# A nanobody against a Flavobacterium NIPSNAP family protein

The target is a NIPSNAP family containing protein from Flavobacterium, possibly a single domain of it: MITCHLKYVIDPYQLEVFEDYGKRWIKIVNRLGGQHHGYFMPSEGANNIAYALFSFPSFADYENYRKAMFSKDDKECVDAFKLAEDTRCIISYERTFLSPVFE

The binder is a nanobody of 124 residues, whose starting sequence is: QVQLQESGGGLVQAGGSLRLSCAASGRTFLDDAMGWFRQAPGKEREFVAAVNLNLGSTYYADSVKGRFTISRDNAKNTVFLQMNSLKPEDTAVYYCAGNLIEKELTDPSKVDYWGKGTQVTVSS

The predicted pose of the binder on its target:
């Protein structure tokens, strides 16, 4: 099992847009064979940093997800990418793959 | 582990157009941004253009802005550079660059993967 960790630098004046973006990706990841652990919005501290975590059974499953998410025929994915592109709510991000440990 | 292969270079008259392609293979899902650098004889390798593969943001060197357009087809792991209104000054070897760091796009020392390069020659 692998976990994808995303750290987002977001536009603090567009937190509601980014929240909508996150809700869309939770549904998409879960539909495309992943397990989404949530988006974590700014609360106390920095007002422009958010996180997301989701898992796949293997890197091969993640590769299949990545191909599917870029399909021009998948309207949910196309609309989610367009939301971020049109609004520029995401300034930058960092993607890291982790090995999860559960009890 | 990532391999980059450029195509589409050649000889063209000033004012003409060329389209470069860069096909990526391997673990391309680790890449955040890809782009193009160029190197003219006797000069340093310089930034031309980049695109963020997830956000779609595009970036251009001032010398090519308005004439060049970068695009991507993520389903095919391919990045394109449409070069219009070409000038003799655009003559160089064009290199595809992978896994670019958005905050350091113009620094060739921060590029993780290079293609082999494709020659573009613009005659007057």
């Amino acid at each position: 099992m692998i976990t994808c960790h995303l750290k987002y630098v977001i536009d603090p004046y567009q937190l509601e847009v980014f929240e909508d973006y996150g809700k869309r990706w939770i549904k998409i990841v879960n539909r495309l064979g992943g397990q989404h652990h949530g988006y974590f919005m700014p609360s106390e501290g920095a007002n422009n940093i958010a996180y997301a975590l989701f898992s796949f059974p293997s890197f091969a499953d993640y590769e299949n997800y990545r191909k599917a998410m870029f399909s021009k025929d998948d309207k949910e994915c196309v609309d989610a990418f367009k939301l971020a592109e049109d609004t520029r709510c995401i300034i930058s991000y960092e993607r890291t793959f982790l090995s999860p440990v559960f009890e | 582990q990532v391999q980059l292969q450029e195509s589409g270079g050649g000889l063209v008259q000033a004012g003409g157009s060329l389209r470069l392609s860069c096909a990526a293979s391997g673990r391309t899902f680790l890449d955040d941004a890809m782009g193009w650098f160029r190197q003219a004889p006797g000069k340093e390798r310089e930034f031309v253009a980049a695109v963020n593969l997830n956000l779609g943001s595009t970036y251009y060197a001032d010398s090519v802005k308005g004439r060049f357009t970068i695009s991507r087809d993520n389903a095919k792991n391919t990045v394109f550079l449409q070069m219009n209104s070409l000038k003799p000054e655009d003559t160089a070897v064009y290199y595809c660059a992978g896994n670019l760091i958005e905050k350091e796009l113009t620094d060739p020392s921060k590029v993780d993967y290079w293609g082999k390069g494709t020659q573009v020659t613009v005659s007057s």

The site combines helices and strands. The target's helices present F59, Y62, E63, R66, F70, F81 and E85, its strands present I91, S92, Y93, R95 and F97, and its loops add K72, R88 and I90. Aromatic surface thus lies close to charged groups. The starting nanobody meets this site mainly through CDR1 and CDR2, with its framework residue N74 resting on target F70.

Every structure and outcome described here is a computational prediction, not a measurement. Residues are numbered sequentially along each chain, without an antibody numbering scheme. Mutations are always in the binder, and each candidate is made from and compared with the parent, the best design up to that point.

## CDR1 and CDR2 along the target's strands

The first candidate is F29L/L30Y/D32F. In the parent, F29 packs against target F59, Y62, E63 and F97, and L30 also lies on F97. D32 packs against target Y93, hydrogen-bonds to it and forms a salt bridge with R95. Given these mutations, the binder will likely bind much worse. No reliable pose emerges, so there are no new contacts to inspect. Losing the carboxylate beside an arginine is a plausible cause, but the smaller residue at 29 and the larger one at 30 could also contribute.

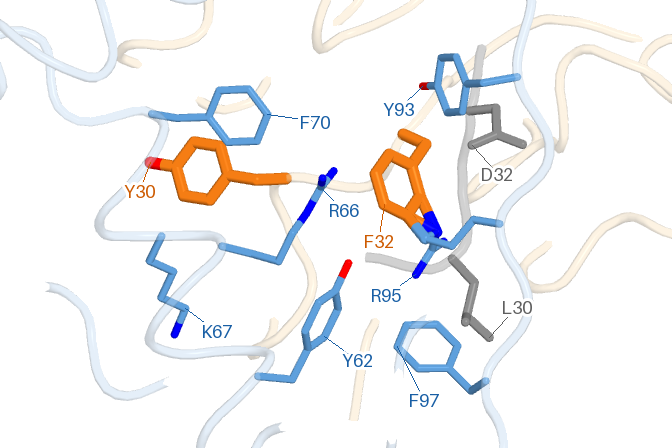
D32F and L30Y near target R66, Y93, R95 and F97, with old side chains in gray, new ones in orange and target residues in blue, as in all the close-ups. Dashes in these pictures mark polar contacts in a single prediction; the text follows the consensus of the predictions, so the two can differ.

D32S/N52T/E102D alters a residue in each CDR. Besides the D32 contacts, it involves N52, which packs on target Y93, and E102, which only grazes target I91 and S92. The binding prediction is sharply weakened relative to the parent, and the complex cannot be modelled with confidence. Serine can hydrogen-bond but cannot form a salt bridge, which may matter next to R95, although its effect is inseparable from the other two.

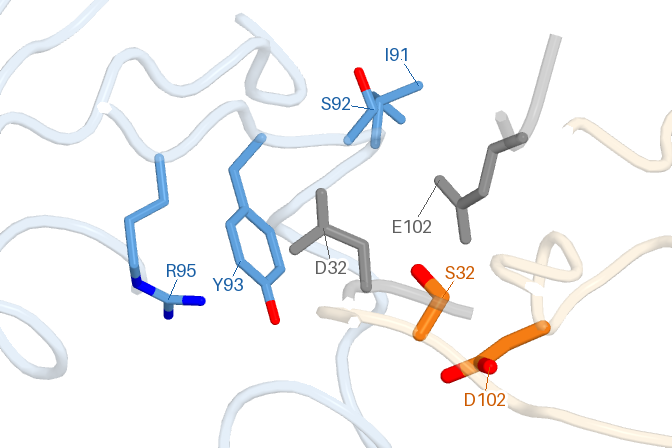
D32S and E102D with target I91, S92, Y93 and R95.

Consider L30T/N52G/L55G, where the parent's L30 covers target F97, N52 lies on Y93, and L55 packs on both I90 and Y93. This combination is predicted to worsen binding greatly, leaving no dependable pose. All three replacements are smaller, and the glycines add flexibility to CDR2, so lost packing and a looser loop are reasonable suspects.

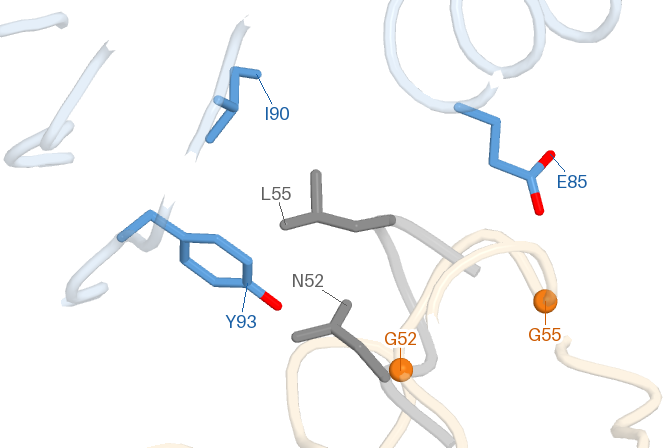
L55G and N52G, laid onto the parent's pose, with target E85, I90 and Y93.

## Residues 54 to 57 of CDR2

S57P replaces a serine that hydrogen-bonds to target R88. Within the binder, this change greatly decreases predicted affinity, and the nanobody finds no convincing placement. Proline lacks both the hydroxyl and the backbone NH of serine, and its ring restricts the backbone, so either bonding or loop shape could be affected.

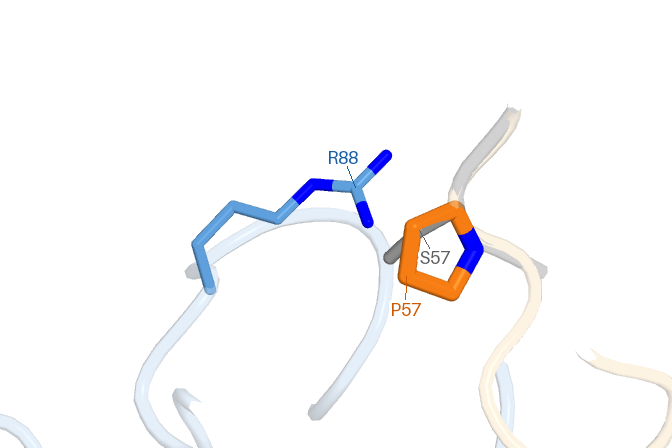
S57P, laid onto the parent's pose, beside target R88.

In L30I/N54S/L55F, the two leucines that pack on target F97 and on I90 and Y93 are exchanged along with N54, which hydrogen-bonds to target R66 and Y93. Versus the parent, this variant is probably a far weaker binder. Its pose is too uncertain to read. Serine fills less space than asparagine and phenylalanine needs more than leucine, so CDR2 may fit poorly, but no single mutation can be blamed.

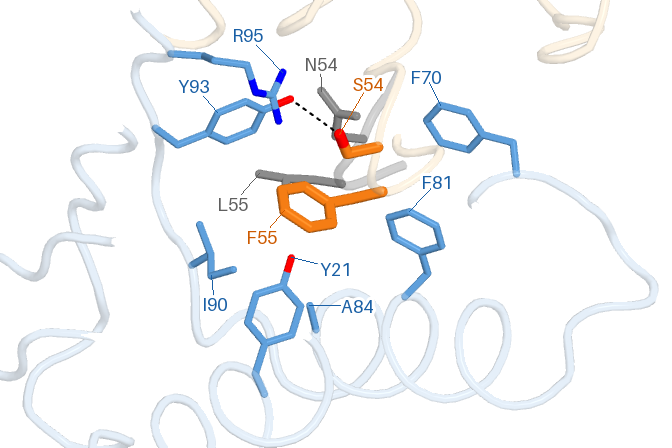
L55F and N54S among target Y21, F70, F81, I90 and Y93.

G56H adds a side chain where the parent's glycine makes only glancing contact with target E85 and R88. Put simply, the binder is expected to stick much less tightly. No trustworthy complex results. There may be too little room for an imidazole ring, or the loop may need backbone angles that glycine adopts most easily.

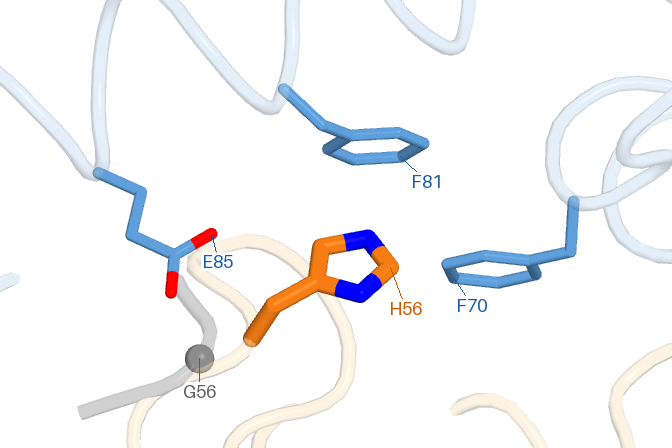
G56H near target F70, F81 and E85.

G56E places a carboxylate at the same lightly touching position, within reach of both an acidic and a basic target residue. With this mutation, the binder will likely bind far worse, and again its placement is unresolved. Repulsion by target E85 is possible, but the similar result with histidine makes the loss of glycine itself the simpler inference.

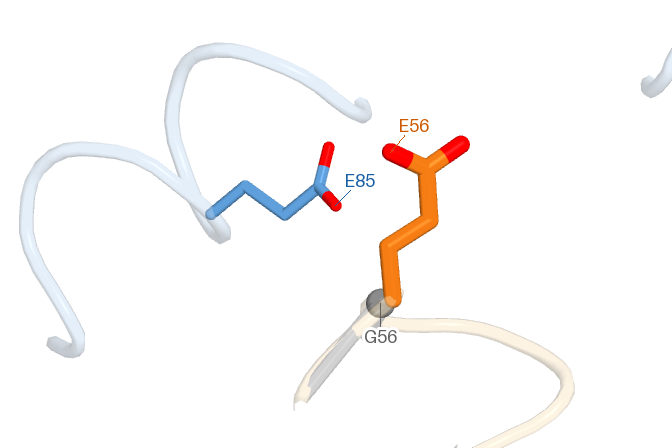
G56E, laid onto the parent's pose, beside target E85.

L55M exchanges the leucine on target I90 and Y93 for a hydrophobic residue of similar volume. The call for predicted binding is a large drop from the parent, with no well-defined pose. Methionine is longer, unbranched and more flexible, which suggests that this spot selects for shape as well as hydrophobicity.

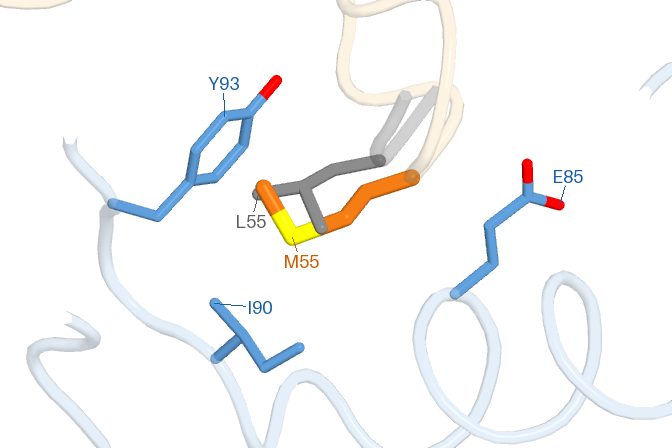
L55M with target E85, I90 and Y93.

Consider N54I, which gives up the amide that hydrogen-bonds to target R66 and Y93. It is predicted to improve binding, and it becomes the parent. I54 packs against target F70, F81 and Y93. The asparagine apparently sits at the edge of an aromatic patch, where burying a hydrocarbon side chain is worth more than hydrogen bonds that water could also supply.

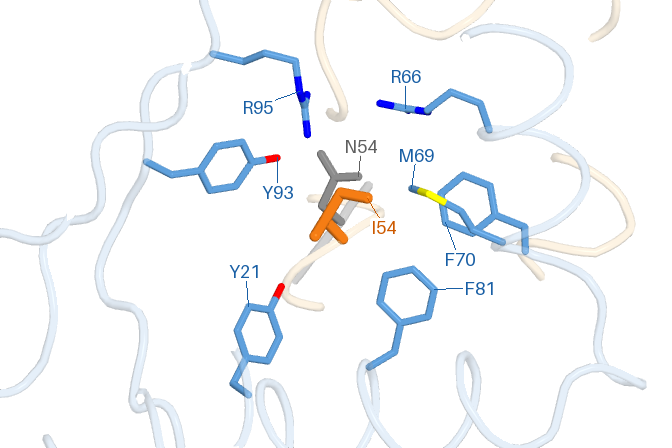
N54I with target R66, F70, F81 and Y93.

## Contacts with target R66, R88 and R95

D32Y is made in the parent carrying N54I, where D32 forms salt bridges with both target R66 and R95 and hydrogen-bonds to Y93. The change greatly decreases predicted affinity, and no credible pose remains. Here position 32 is tested alone. Tyrosine can hydrogen-bond and stack, but a bulky neutral ring probably cannot replace a compact anion between two arginines.

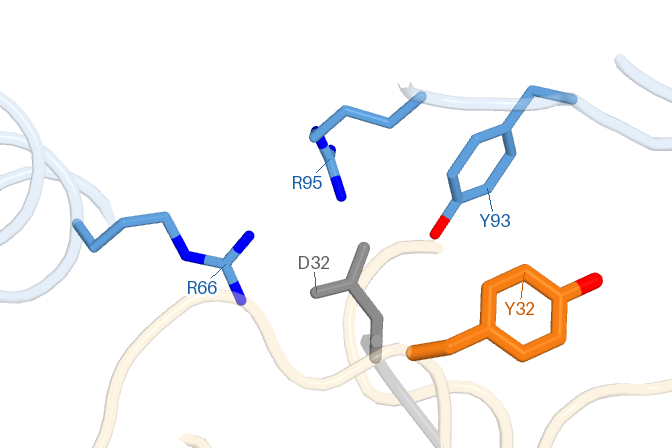
D32Y, laid onto the parent's pose, with target R66, Y93 and R95.

L55F is next examined by itself. The parent's L55 packs on target I90 and Y93, and its backbone now hydrogen-bonds to R88. Versus the parent, the variant is probably much the weaker binder, and it lacks a settled pose. A wide, rigid ring may not fit where leucine does, and could push the backbone away from R88.

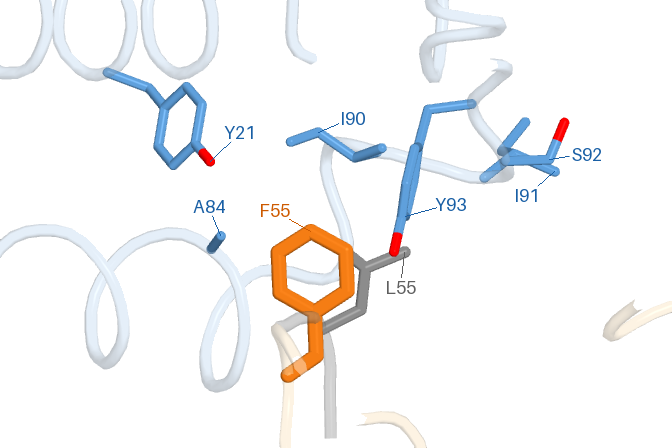
L55F near target Y21, A84, I90 and Y93.

R27S/T28D/L55R changes that same leucine together with R27, which lightly brushes target E63, and T28, whose backbone hydrogen-bonds to target R66. Put simply, these mutations are predicted to loosen the binder's hold severely. No new contacts can be assigned with confidence. CDR1 becomes more negative near the acidic E63 while a charge enters a nonpolar contact at 55, and either could be costly.

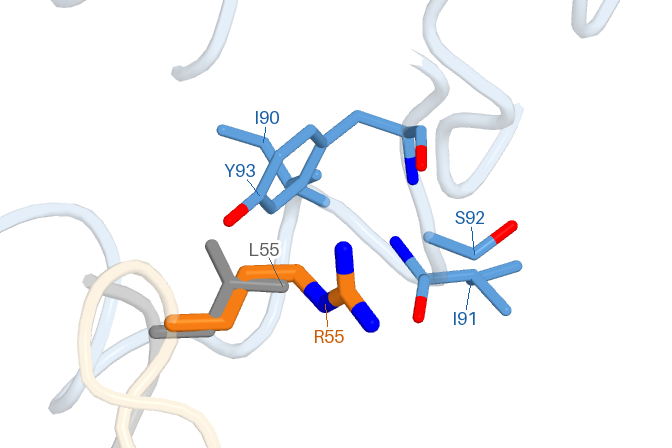
L55R, laid onto the parent's pose, with target I90, I91, S92 and Y93.

L55R alone changes the residue on target I90 and Y93 and leaves CDR1 intact. Given only this mutation, the binder will likely still bind far worse, again without a reliable pose. The arginine is therefore enough to cause a large predicted loss, and the effects of R27S and T28D remain unknown. A long cation presumably suits neither the nonpolar surface nor the nearby target R88.

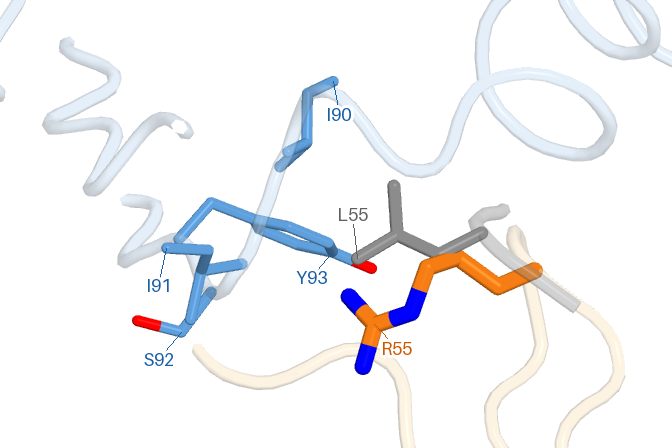
L55R beside target I90, I91, S92 and Y93.

S57P returns in a different setting, since the current parent's S57 makes only marginal contact with target R88. Predicted binding is much weakened relative to the parent. This time a pose is available: P57 packs on R88, while binder A75 loses its contact with target K72. Because proline is disfavored whether or not the serine has a hydrogen bond to lose, a backbone constraint that shifts the nanobody is the likelier explanation.

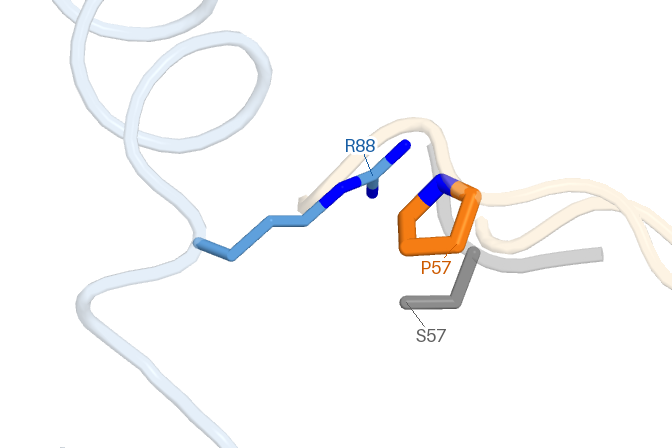
S57P next to target R88.

## CDR1 and its neighboring loops

Consider D31I, at a position with no persistent target contact in the parent. It is predicted to improve binding greatly and is carried forward alongside N54I. The backbone of I31 hydrogen-bonds to target R66, but the side chain shows no packing on the target, so the contacts do not fully explain the size of the gain. A β-branched residue may steady CDR1, or removing a charge next to D32 may help the loop settle.

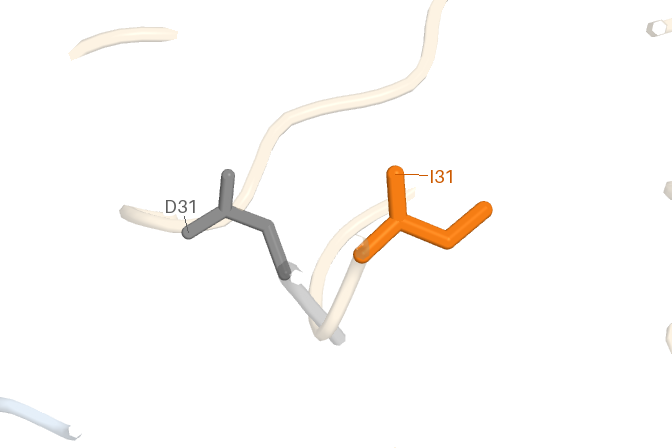
D31I, with no target residue close enough to be drawn.

D32V replaces the adjacent aspartate, which still pairs with target R66 and R95 and hydrogen-bonds to Y93. This change greatly decreases predicted affinity. V32 packs on Y93 but makes none of those polar contacts. The backbone hydrogen bond of I31 also disappears, as do the salt bridges from binder R27 to target E63 and from binder D73 to target K72. Valine is small, so bulk is an unlikely cause, and the carboxylate seems to help position the wider interface.

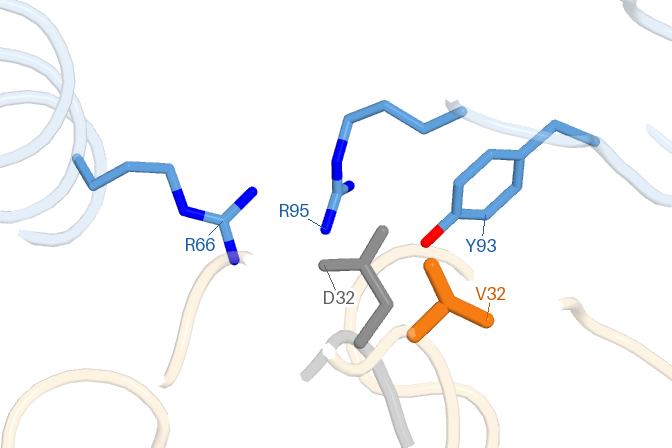
D32V with target R66, Y93 and R95.

F29Y/L55I/D112K involves all three CDRs. In the parent, F29 packs on target F59, Y62, E63, R66 and F97, with a backbone hydrogen bond to R95. L55 retains its contacts with R88, I90 and Y93, and D112 has no lasting target contact. Versus the parent, this variant is probably the stronger binder, and all three mutations are kept.

Y29 stays on F59, Y62, E63 and R66 but leaves F97 and R95, while I55 preserves the leucine's contacts and K112 makes no steady ones. Binder L100 now covers target F97, and N52 gains packing and a hydrogen bond with Y93, although the salt bridge from R27 to E63 is lost. The benefit may come from this small reseating, but it cannot be credited to any one mutation. Isoleucine is at least tolerated at 55, consistent with a preference for a compact, branched aliphatic residue.

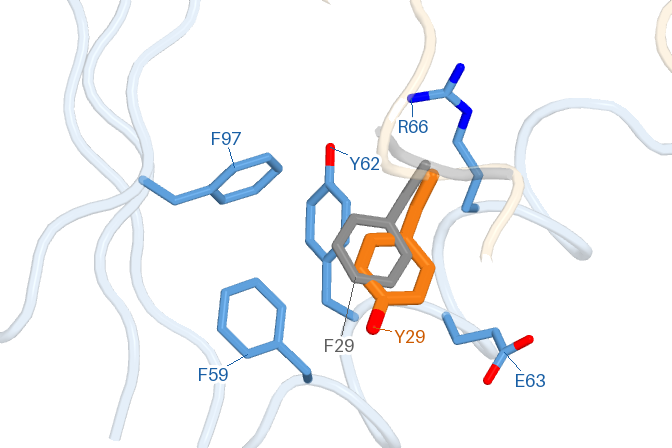
F29Y with target F59, Y62, E63, R66 and F97.

D32E/L53R/I55P lengthens the acid that contacts target R66, Y93 and R95. It also replaces L53, which just skims R66 and F70, and I55, which packs on I90 and Y93 and bonds to R88 through its backbone. Put simply, the binder is expected to stick far less tightly, and no confident arrangement is found. Glutamate may overreach, arginine brings positive charge near R66, and proline may distort CDR2. Their shares in the loss are unknown.

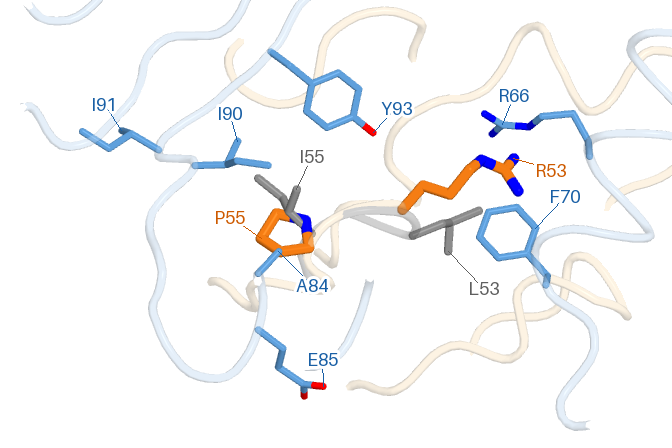
I55P and L53R near target R66, F70, I90 and Y93.

## The assembled interface

The best design overall carries F29Y/D31I/N54I/L55I/D112K. It is predicted to bind far better than the starting nanobody, with a confidently modelled interface.

Its sequence is: QVQLQESGGGLVQAGGSLRLSCAASGRTYLIDAMGWFRQAPGKEREFVAAVNLIIGSTYYADSVKGRFTISRDNAKNTVFLQMNSLKPEDTAVYYCAGNLIEKELTDPSKVKYWGKGTQVTVSS

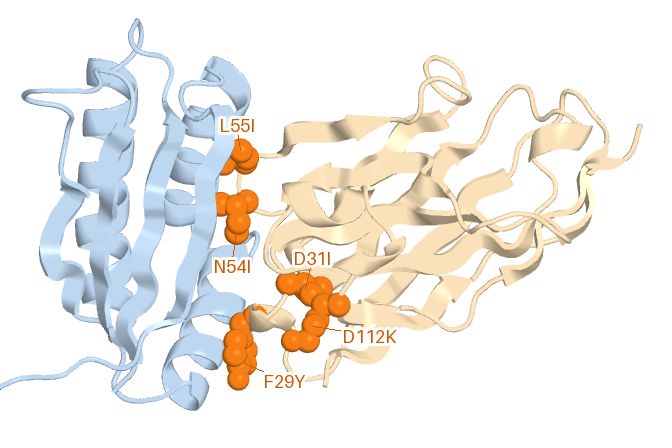
The whole final complex, with the target in pale blue, the binder in pale orange and side chains that differ from the start as orange spheres.

The predictions favor a charged anchor flanked by closely fitted nonpolar residues. The anchor is binder D32, which pairs with target R66 and R95 and contacts Y93. Position 54 is better served by isoleucine than by asparagine, packing on target F70 and Y93. Position 55 suits leucine or isoleucine against I90 and Y93, with its backbone bonded to R88. Position 29 accommodates phenylalanine or tyrosine against F59, Y62, E63 and R66, and isoleucine is strongly preferred to aspartate at 31, probably for an indirect reason.

Around this core, binder N52 engages target Y93 and L100 covers F97. The framework also takes part, though no mutation tests it: binder R72 and D73 pair with target E85 and K72, respectively, while N74 and A75 pack on F70 and K72.

The predictions argue against neutral replacements for D32, against methionine, phenylalanine or arginine at 55, against histidine or glutamate in place of G56, and against proline at 57. They favor keeping the acid at 32 and the backbone shape of CDR2, while offering branched hydrophobic side chains to the surface around target Y93.